Designing a Helical Minibinder Against an AtuA-like Ferredoxin-Fold Protein

A surface that mixes hydrophobic, amide and positively charged side chains poses a chemical problem: a binder must cover the nonpolar groups without leaving the polar ones buried and unpaired. The target, a bacterial AtuA-like ferredoxin-fold domain-containing protein, presents such a surface on its β-strands and an adjoining loop.

Target sequence: MKIKLGSIASSRSGDKGKNTNVGVIFNSQEAYDWSKKYLSSLMVKEYFSDFVKGDVLRYELDNLLSLNFILEDSLGGGGSDSLLNDAQGKTYGQAILLMEIDFPNKLKEYINE

The starting binder has 70 residues and two helices: QRRELEEEIRRLREEVEELERIILEKRREREERGDEGDDELQAEIDELLDQFFEPVGDVQMAEIRLRAQQ

Co-folded model of the target and the binder:
């Protein structure tokens, strides 16, 4: 079934130089287990393809049911636009929750509305 | 330089593990207390989560640099 990622997770994001760090925290073990198999770096790269110039790298945080993504070369420049870059970095966290995913019907009880 | 990077990764992983432990302890405390106090504990948990993903990102960046070493 087509749902938004934010229906099974929350997020934190911020800048790391020219890169963005996006943590995605899942609301259940079952959603997290699904995410490890299906929420790939390639999906996130394609979703942000207009804005992320480099690679997307994914790390797993089993104890907190979380994935962390590094979006390489995803912010404008440094220098005088640092405040705009900080706002842009936080926007990625909100935007990733709007990504549509194909979630299994058998796990529908873990979807939060 | 490789050795310095490996030590940085180890130190950052220790920081991540300590923050993780504290977050899990606070979540457990909130569940045990029920309604009252949830707002204060949740604010503490949210602040810790904001702190937590910083060193997580640093570990990831350091690991990328380590793989790029020749």
């Amino acid at each position: 079934m087509k749902i938004k990622l934010g229906s099974i997770a929350s997020s934190r994001s911020g800048d790391k130089g020219k890169n963005t760090n996006v943590g995605v925290i899942f609301n259940s073990q079952e959603a997290y287990d699904w995410s490890k198999k299906y929420l790939s770096s390639l999906m996130v790269k394609e979703y942000f393809s207009d804005f992320v110039k480099g690679d997307v790298l994914r790390y797993e945080l089993d104890n907190l049911l979380s994935l962390n993504f590094i979006l390489e070369d995803s912010l404008g420049g440094g220098g005088s636009d640092s405040l705009l870059n900080d706002a842009q970095g936080k926007t990625y966290g909100q935007a990733i929750l709007l990504m549509e995913i194909d979630f299994p019907n058998k796990l529908k009880e873990y979807i939060n509305e | 330089q490789r050795r310095e990077l490996e030590e940085e990764i180890r130190r950052l992983r220790e920081e991540v593990e300590e923050l993780e432990r504290i977050i899990l302890e606070k979540r457990r405390e909130r569940e045990e207390r029920g309604d009252e106090g949830d707002d204060e504990l949740q604010a503490e948990i949210d602040e810790l989560l904001d702190q937590f993903f910083e060193p997580v990102g640093d570990v990831q960046m350091a690991e990328i640099r380590l793989r790029a070493q020749q």

All structures and effects on binding described here are computed rather than measured. Each variant carries mutations in the binder and is compared with the template, the best design so far.

1. The mutations are L24F and Q60M. Binder Leu24 rests against target Asn63 and Leu64, while Gln60 lies on target Tyr59, Asn68 and Ile70 and hydrogen-bonds to Asn68. The predicted outcome is a decline in binding, and the template stays. No reliable binding pose emerges. Methionine lacks the hydrogen-bonding amide and phenylalanine may crowd the loop, but their effects cannot be separated.

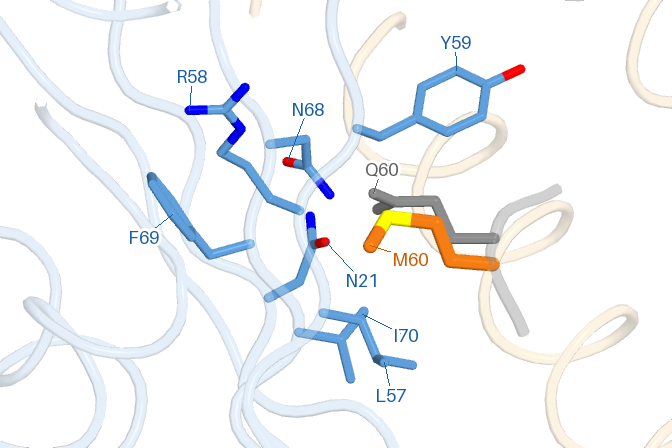
Q60M is shown near target Tyr59, Asn68 and Ile70, with the old side chain gray, the new one orange and target residues blue. Only one of the repeated predictions is pictured each time, with dashes for its possible hydrogen bonds; the description keeps to bonds found in a majority of the models.

2. E20D shortens a side chain that hydrogen-bonds to target Asn63, and F52P replaces a ring that covers target Leu61 and Leu64. The pair is predicted to make a looser binder and is dropped. The complex cannot be modelled with confidence. Proline may disrupt helix 2, and aspartate may fall short of its partner.

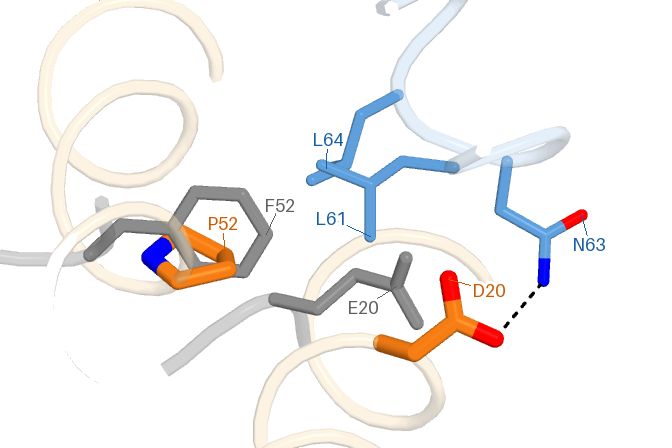
E20D and F52P are shown with target Leu61, Asn63 and Leu64.

3. D50E lengthens a side chain that forms a salt bridge with target Arg12, and G57L replaces a glycine that grazes target Lys16, Asn21, Asn68 and Ile70. If tested, this variant is expected to come out far behind the template, which stays. Its placement is uncertain. There may be no room for leucine so near the strands, though an altered salt bridge could also contribute.

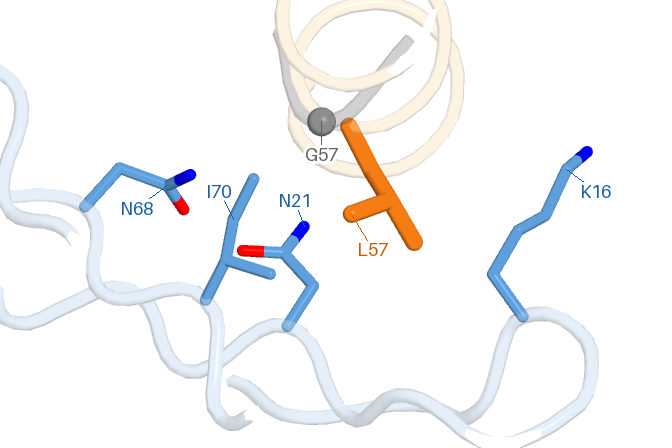
G57L is shown with target Lys16, Asn21, Asn68 and Ile70.

4. The mutations are E54D and Q69M. Binder Glu54 holds target Lys16 through a salt bridge and a backbone hydrogen bond, while binder Gln69 has no consistent contact. The computed outcome is an improvement, and the variant becomes the template. Asp54 keeps both interactions and Met69 stays off the interface, so the contacts neither explain the gain nor assign it to one mutation.

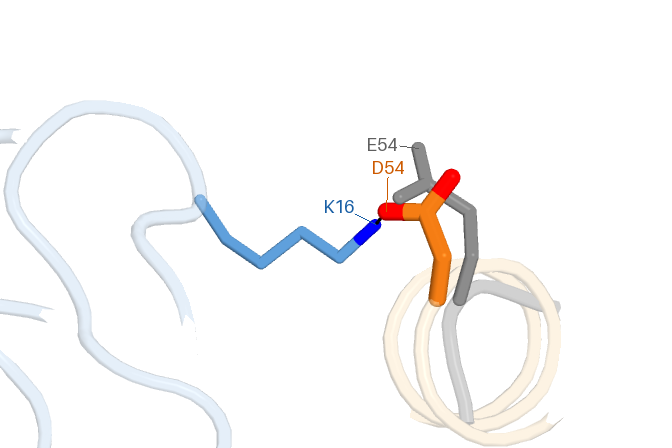
E54D is shown beside target Lys16.

5. D50T, F53I, Q60K and I64P all fall in helix 2. Binder Asp50 pairs with target Arg12, and Phe53 nestles among target Arg12, Gly23, Ile25, Leu61 and Ser66. Gln60 hydrogen-bonds to target Asn68, and Ile64 touches target Leu57. The set is predicted to loosen binding and is discarded. With no dependable pose, the lost acid, lost ring, added positive charge and helix-breaking proline all remain possible causes.

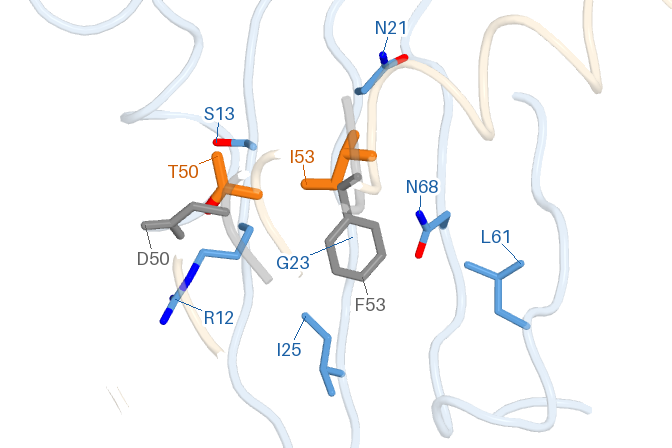
F53I and D50T are shown near target Arg12, Gly23, Ile25 and Leu61.

6. M61L replaces a methionine that, in the current template, lies against target Lys16, Asn19 and Ile70. If tested, the variant is expected to come out ahead, and it becomes the template. Binder Leu61 touches target Lys16 and Ile70. Since no contact is added, the benefit may come from leucine having less flexibility to lose on binding.

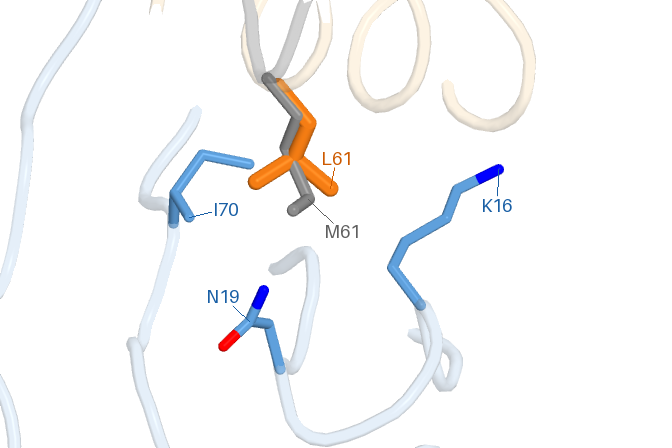
M61L is shown with target Lys16, Asn19 and Ile70.

7. F53L removes the ring seated among target Arg12, Gly23, Ile25, Leu61 and Ser66. The predicted outcome is a large decline, and the template stays. Leu53 keeps the backbone hydrogen bond to target Asn21 but packs only against target Arg12 and Ser13. Elsewhere, binder Glu20 and Gln60 lose their packing against target Asn63 and Asn68, respectively. New contacts, including binder Val56 with target Tyr59, do not compensate. Leucine probably cannot span the patch that the flat ring covers, so the binder shifts.

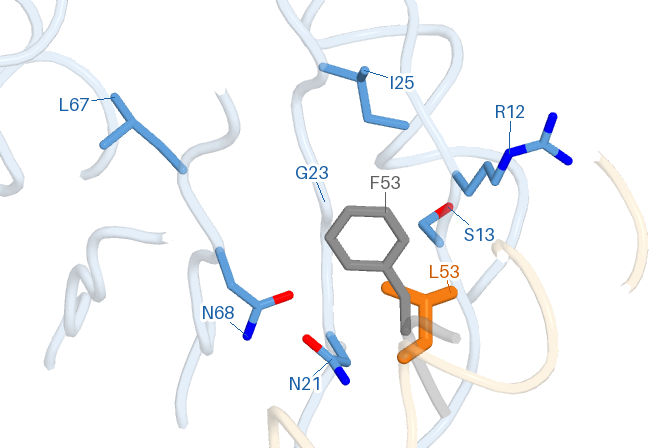
F53L is shown near target Arg12, Ser13, Asn21, Gly23 and Ile25.

8. R2E and E8R reverse two charges in helix 1, neither in regular contact with the target. The pair is predicted to make a tighter binder and enters the template. The new residues also stay clear of the target, so contacts offer no explanation. One possibility is a more stable helix, since an acid near the amino terminus suits the helix dipole.

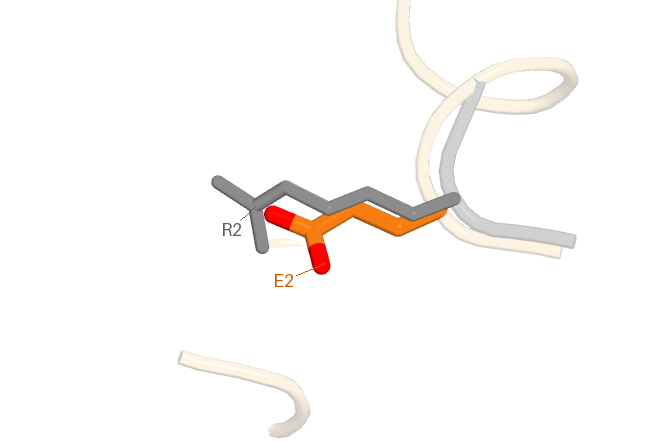
R2E is shown, with no target residue close enough to draw.

9. L49A trims a leucine that leans on target Ile25. If tested, the variant is expected to fall far behind the template, so leucine is retained. Ala49 only brushes target Ile25. This single mutation suggests that the position needs enough hydrophobic reach to shield that side chain from water.

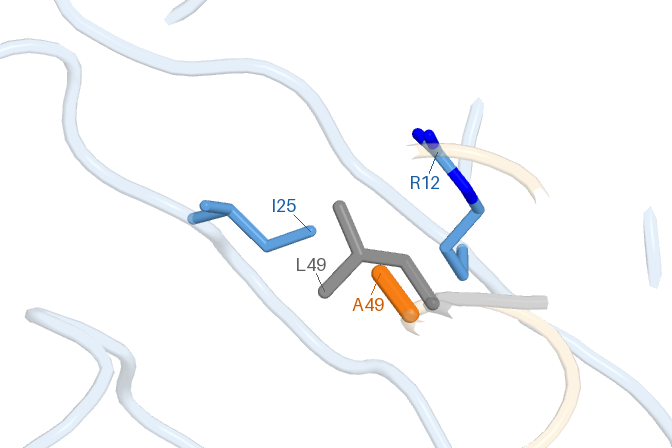
L49A is shown with target Arg12 and Ile25.

10. The mutations are Q60V and L61T. Binder Gln60 contacts target Tyr59, Asn68 and Ile70, and binder Leu61 now meets target Lys16, Asn19 and Ile70. The computed outcome is a steep decline, and neither is kept. No convincing pose is found. Both replacements are β-branched and less suited to a helix, and valine cannot supply glutamine's hydrogen bond, so either could be responsible.

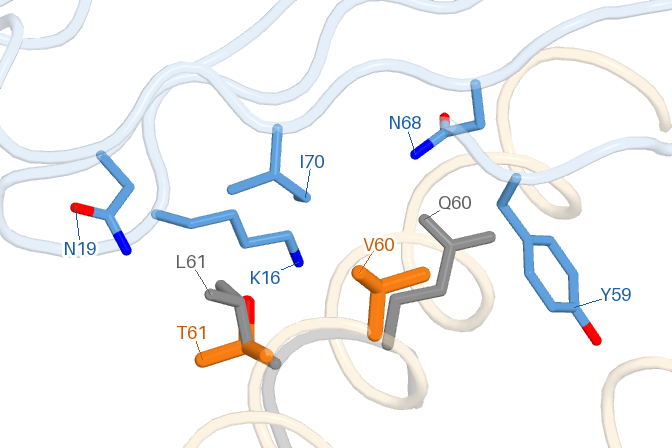
Q60V and L61T are shown with target Lys16, Asn19, Tyr59, Asn68 and Ile70.

11. L24A shortens the side chain against target Asn63 and Leu64, and Q60N shortens the one against target Tyr59, Asn68 and Ile70. Together they are predicted to make a much looser binder, and the template stays. Ala24 scarcely reaches target Leu64. Asn60 still hydrogen-bonds to target Asn68 but no longer packs against it, and binder Leu49 loses target Ile25. Keeping the hydrogen bond is apparently not enough when packing thins at several places.

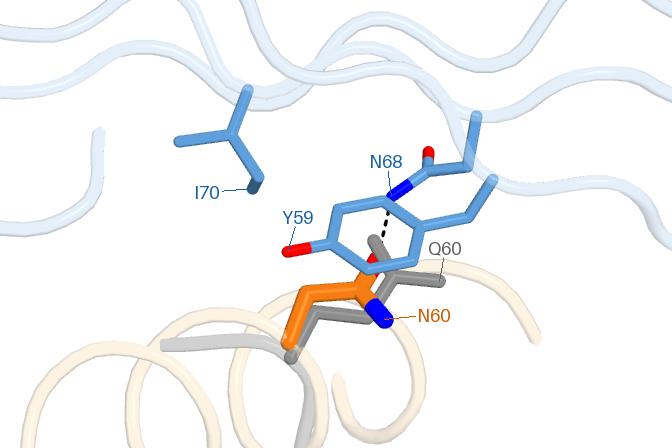
Q60N is shown with target Tyr59, Asn68 and Ile70.

12. E20Q neutralizes the hydrogen-bond partner of target Asn63, and L49K replaces the leucine against target Ile25. If tested, the variant is expected to trail the template by a wide margin, and it is set aside. Its binding mode is unresolved. Lysine would put a positive charge beside hydrophobic Ile25 and near Arg12 of the target, a plausible penalty, although E20Q may share the blame.

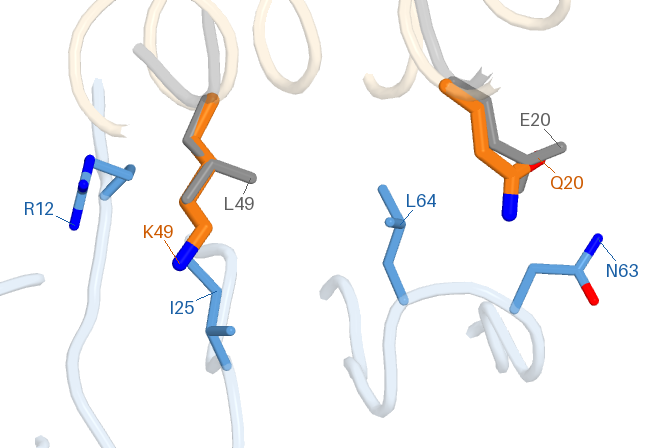
E20Q and L49K are laid onto the earlier design's pose, with target Arg12, Ile25, Asn63 and Leu64.

13. F53M puts a flexible chain in place of the ring that contacts target Arg12, Gly23, Ile25, Leu61 and Ser66. The predicted outcome is a large decline, and phenylalanine stays. Met53 retains the backbone hydrogen bond to target Asn21 but packs only against target Arg12 and Gly23, while binder Leu49 loses target Ile25. As with leucine, hydrophobicity seems insufficient without the ring's size and shape.

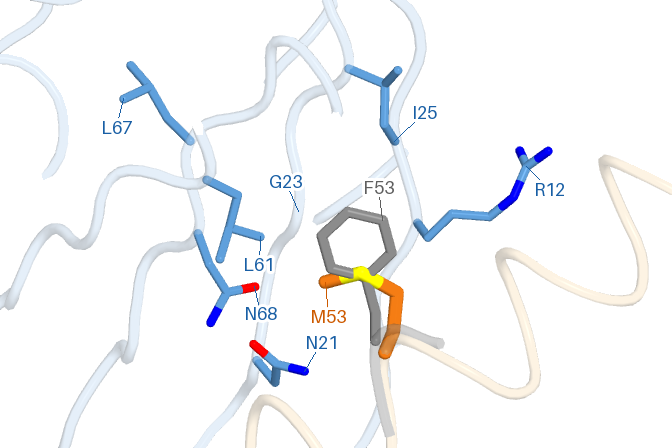
F53M is shown near target Arg12, Asn21, Gly23, Ile25 and Leu61.

14. E14A, E17A, R27Y and D39P come together. Binder Arg27 skims target Ile25 and Leu64, and the other three residues have no persistent contact. The set is predicted to tighten binding and enters the template. Tyr27 touches the same residues just as lightly and the others remain off the interface, leaving the gain unexplained by contacts. The alanines might stabilize helix 1 and proline might suit the early part of helix 2, but no mutation is tested alone.

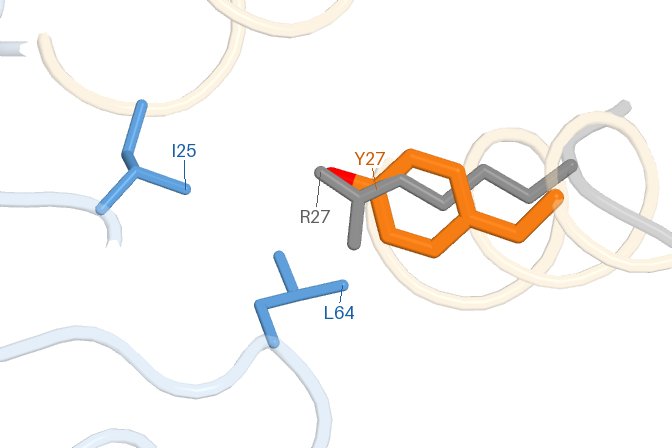
R27Y is shown with target Ile25 and Leu64.

15. E7A and E31R replace two helix 1 glutamates that make no lasting contact with the target. If tested, the variant is expected to come out about level with the template, which stays. Neither new residue engages the target, which probably explains the tolerance.

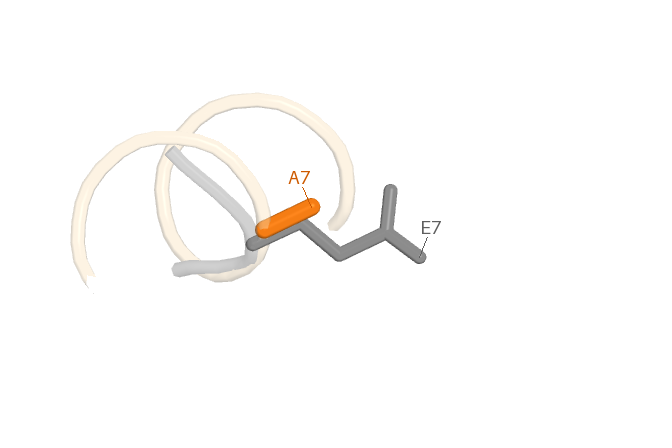
E7A is shown, with no target residue close enough to draw.

16. The mutations are R28A and E31R, at helix 1 positions outside the interface. The predicted outcome is essentially no change, and the template is retained. Ala28 and Arg31 find no regular partner on the target, suggesting that these charges matter little.

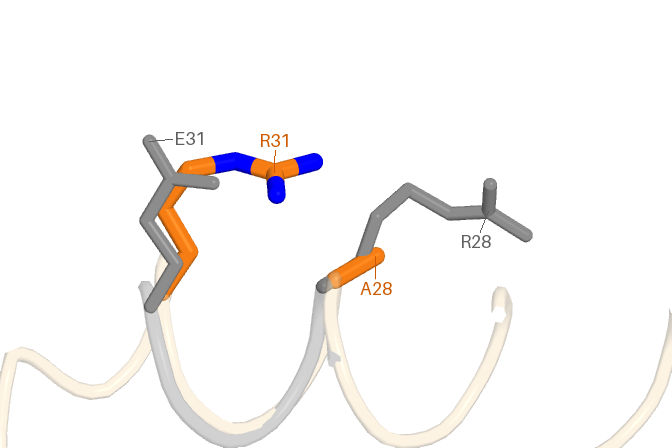
R28A and E31R are shown, with no target residue near enough to appear.

The best design is variant 14, which carries R2E, E8R, E14A, E17A, R27Y, D39P, E54D, M61L and Q69M. Its interface is modelled with confidence, and it is predicted to bind far better than the starting design.

Final sequence: QERELEERIRRLRAEVAELERIILEKYREREERGDEGDPELQAEIDELLDQFFDPVGDVQLAEIRLRAMQ

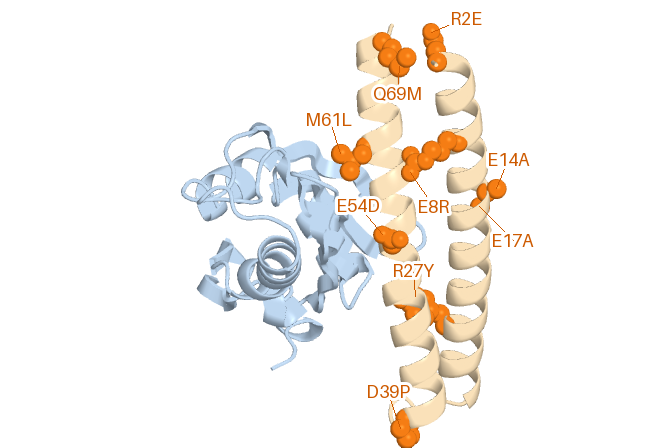
The final complex is shown with the target pale blue, the binder pale orange and side chains that differ from the start as orange spheres.

The predictions favor a hydrophobic center on helix 2, where single mutations give the clearest evidence. Binder position 53 calls for phenylalanine, spanning target Arg12, Gly23, Ile25, Leu61 and Ser66. Position 49 needs leucine's reach toward target Ile25, and binder position 61 does better with leucine than methionine against target Lys16 and Ile70.

Around this center, the favored design pairs binder Asp46 and Asp50 with target Arg12, and binder Asp54 and Asp58 with target Lys16. Binder Gln60 offers a long amide to target Asn68, with Val56 packed alongside, and binder Ile64 covers target Leu57. Binder Glu20 hydrogen-bonds to target Asn63, while the nonpolar Ile23, Leu24 and Phe52 surround target Leu64. These preferences are less certain, since they rest on modelled contacts or combined mutations.

The predictions argue against shrinking the central hydrophobic residues and, more tentatively, against bulk at binder position 57, charge at 49, and proline within the contacting stretch of helix 2. They favor preserving the interface, refining it conservatively, and keeping bolder substitutions to positions with little or no target contact.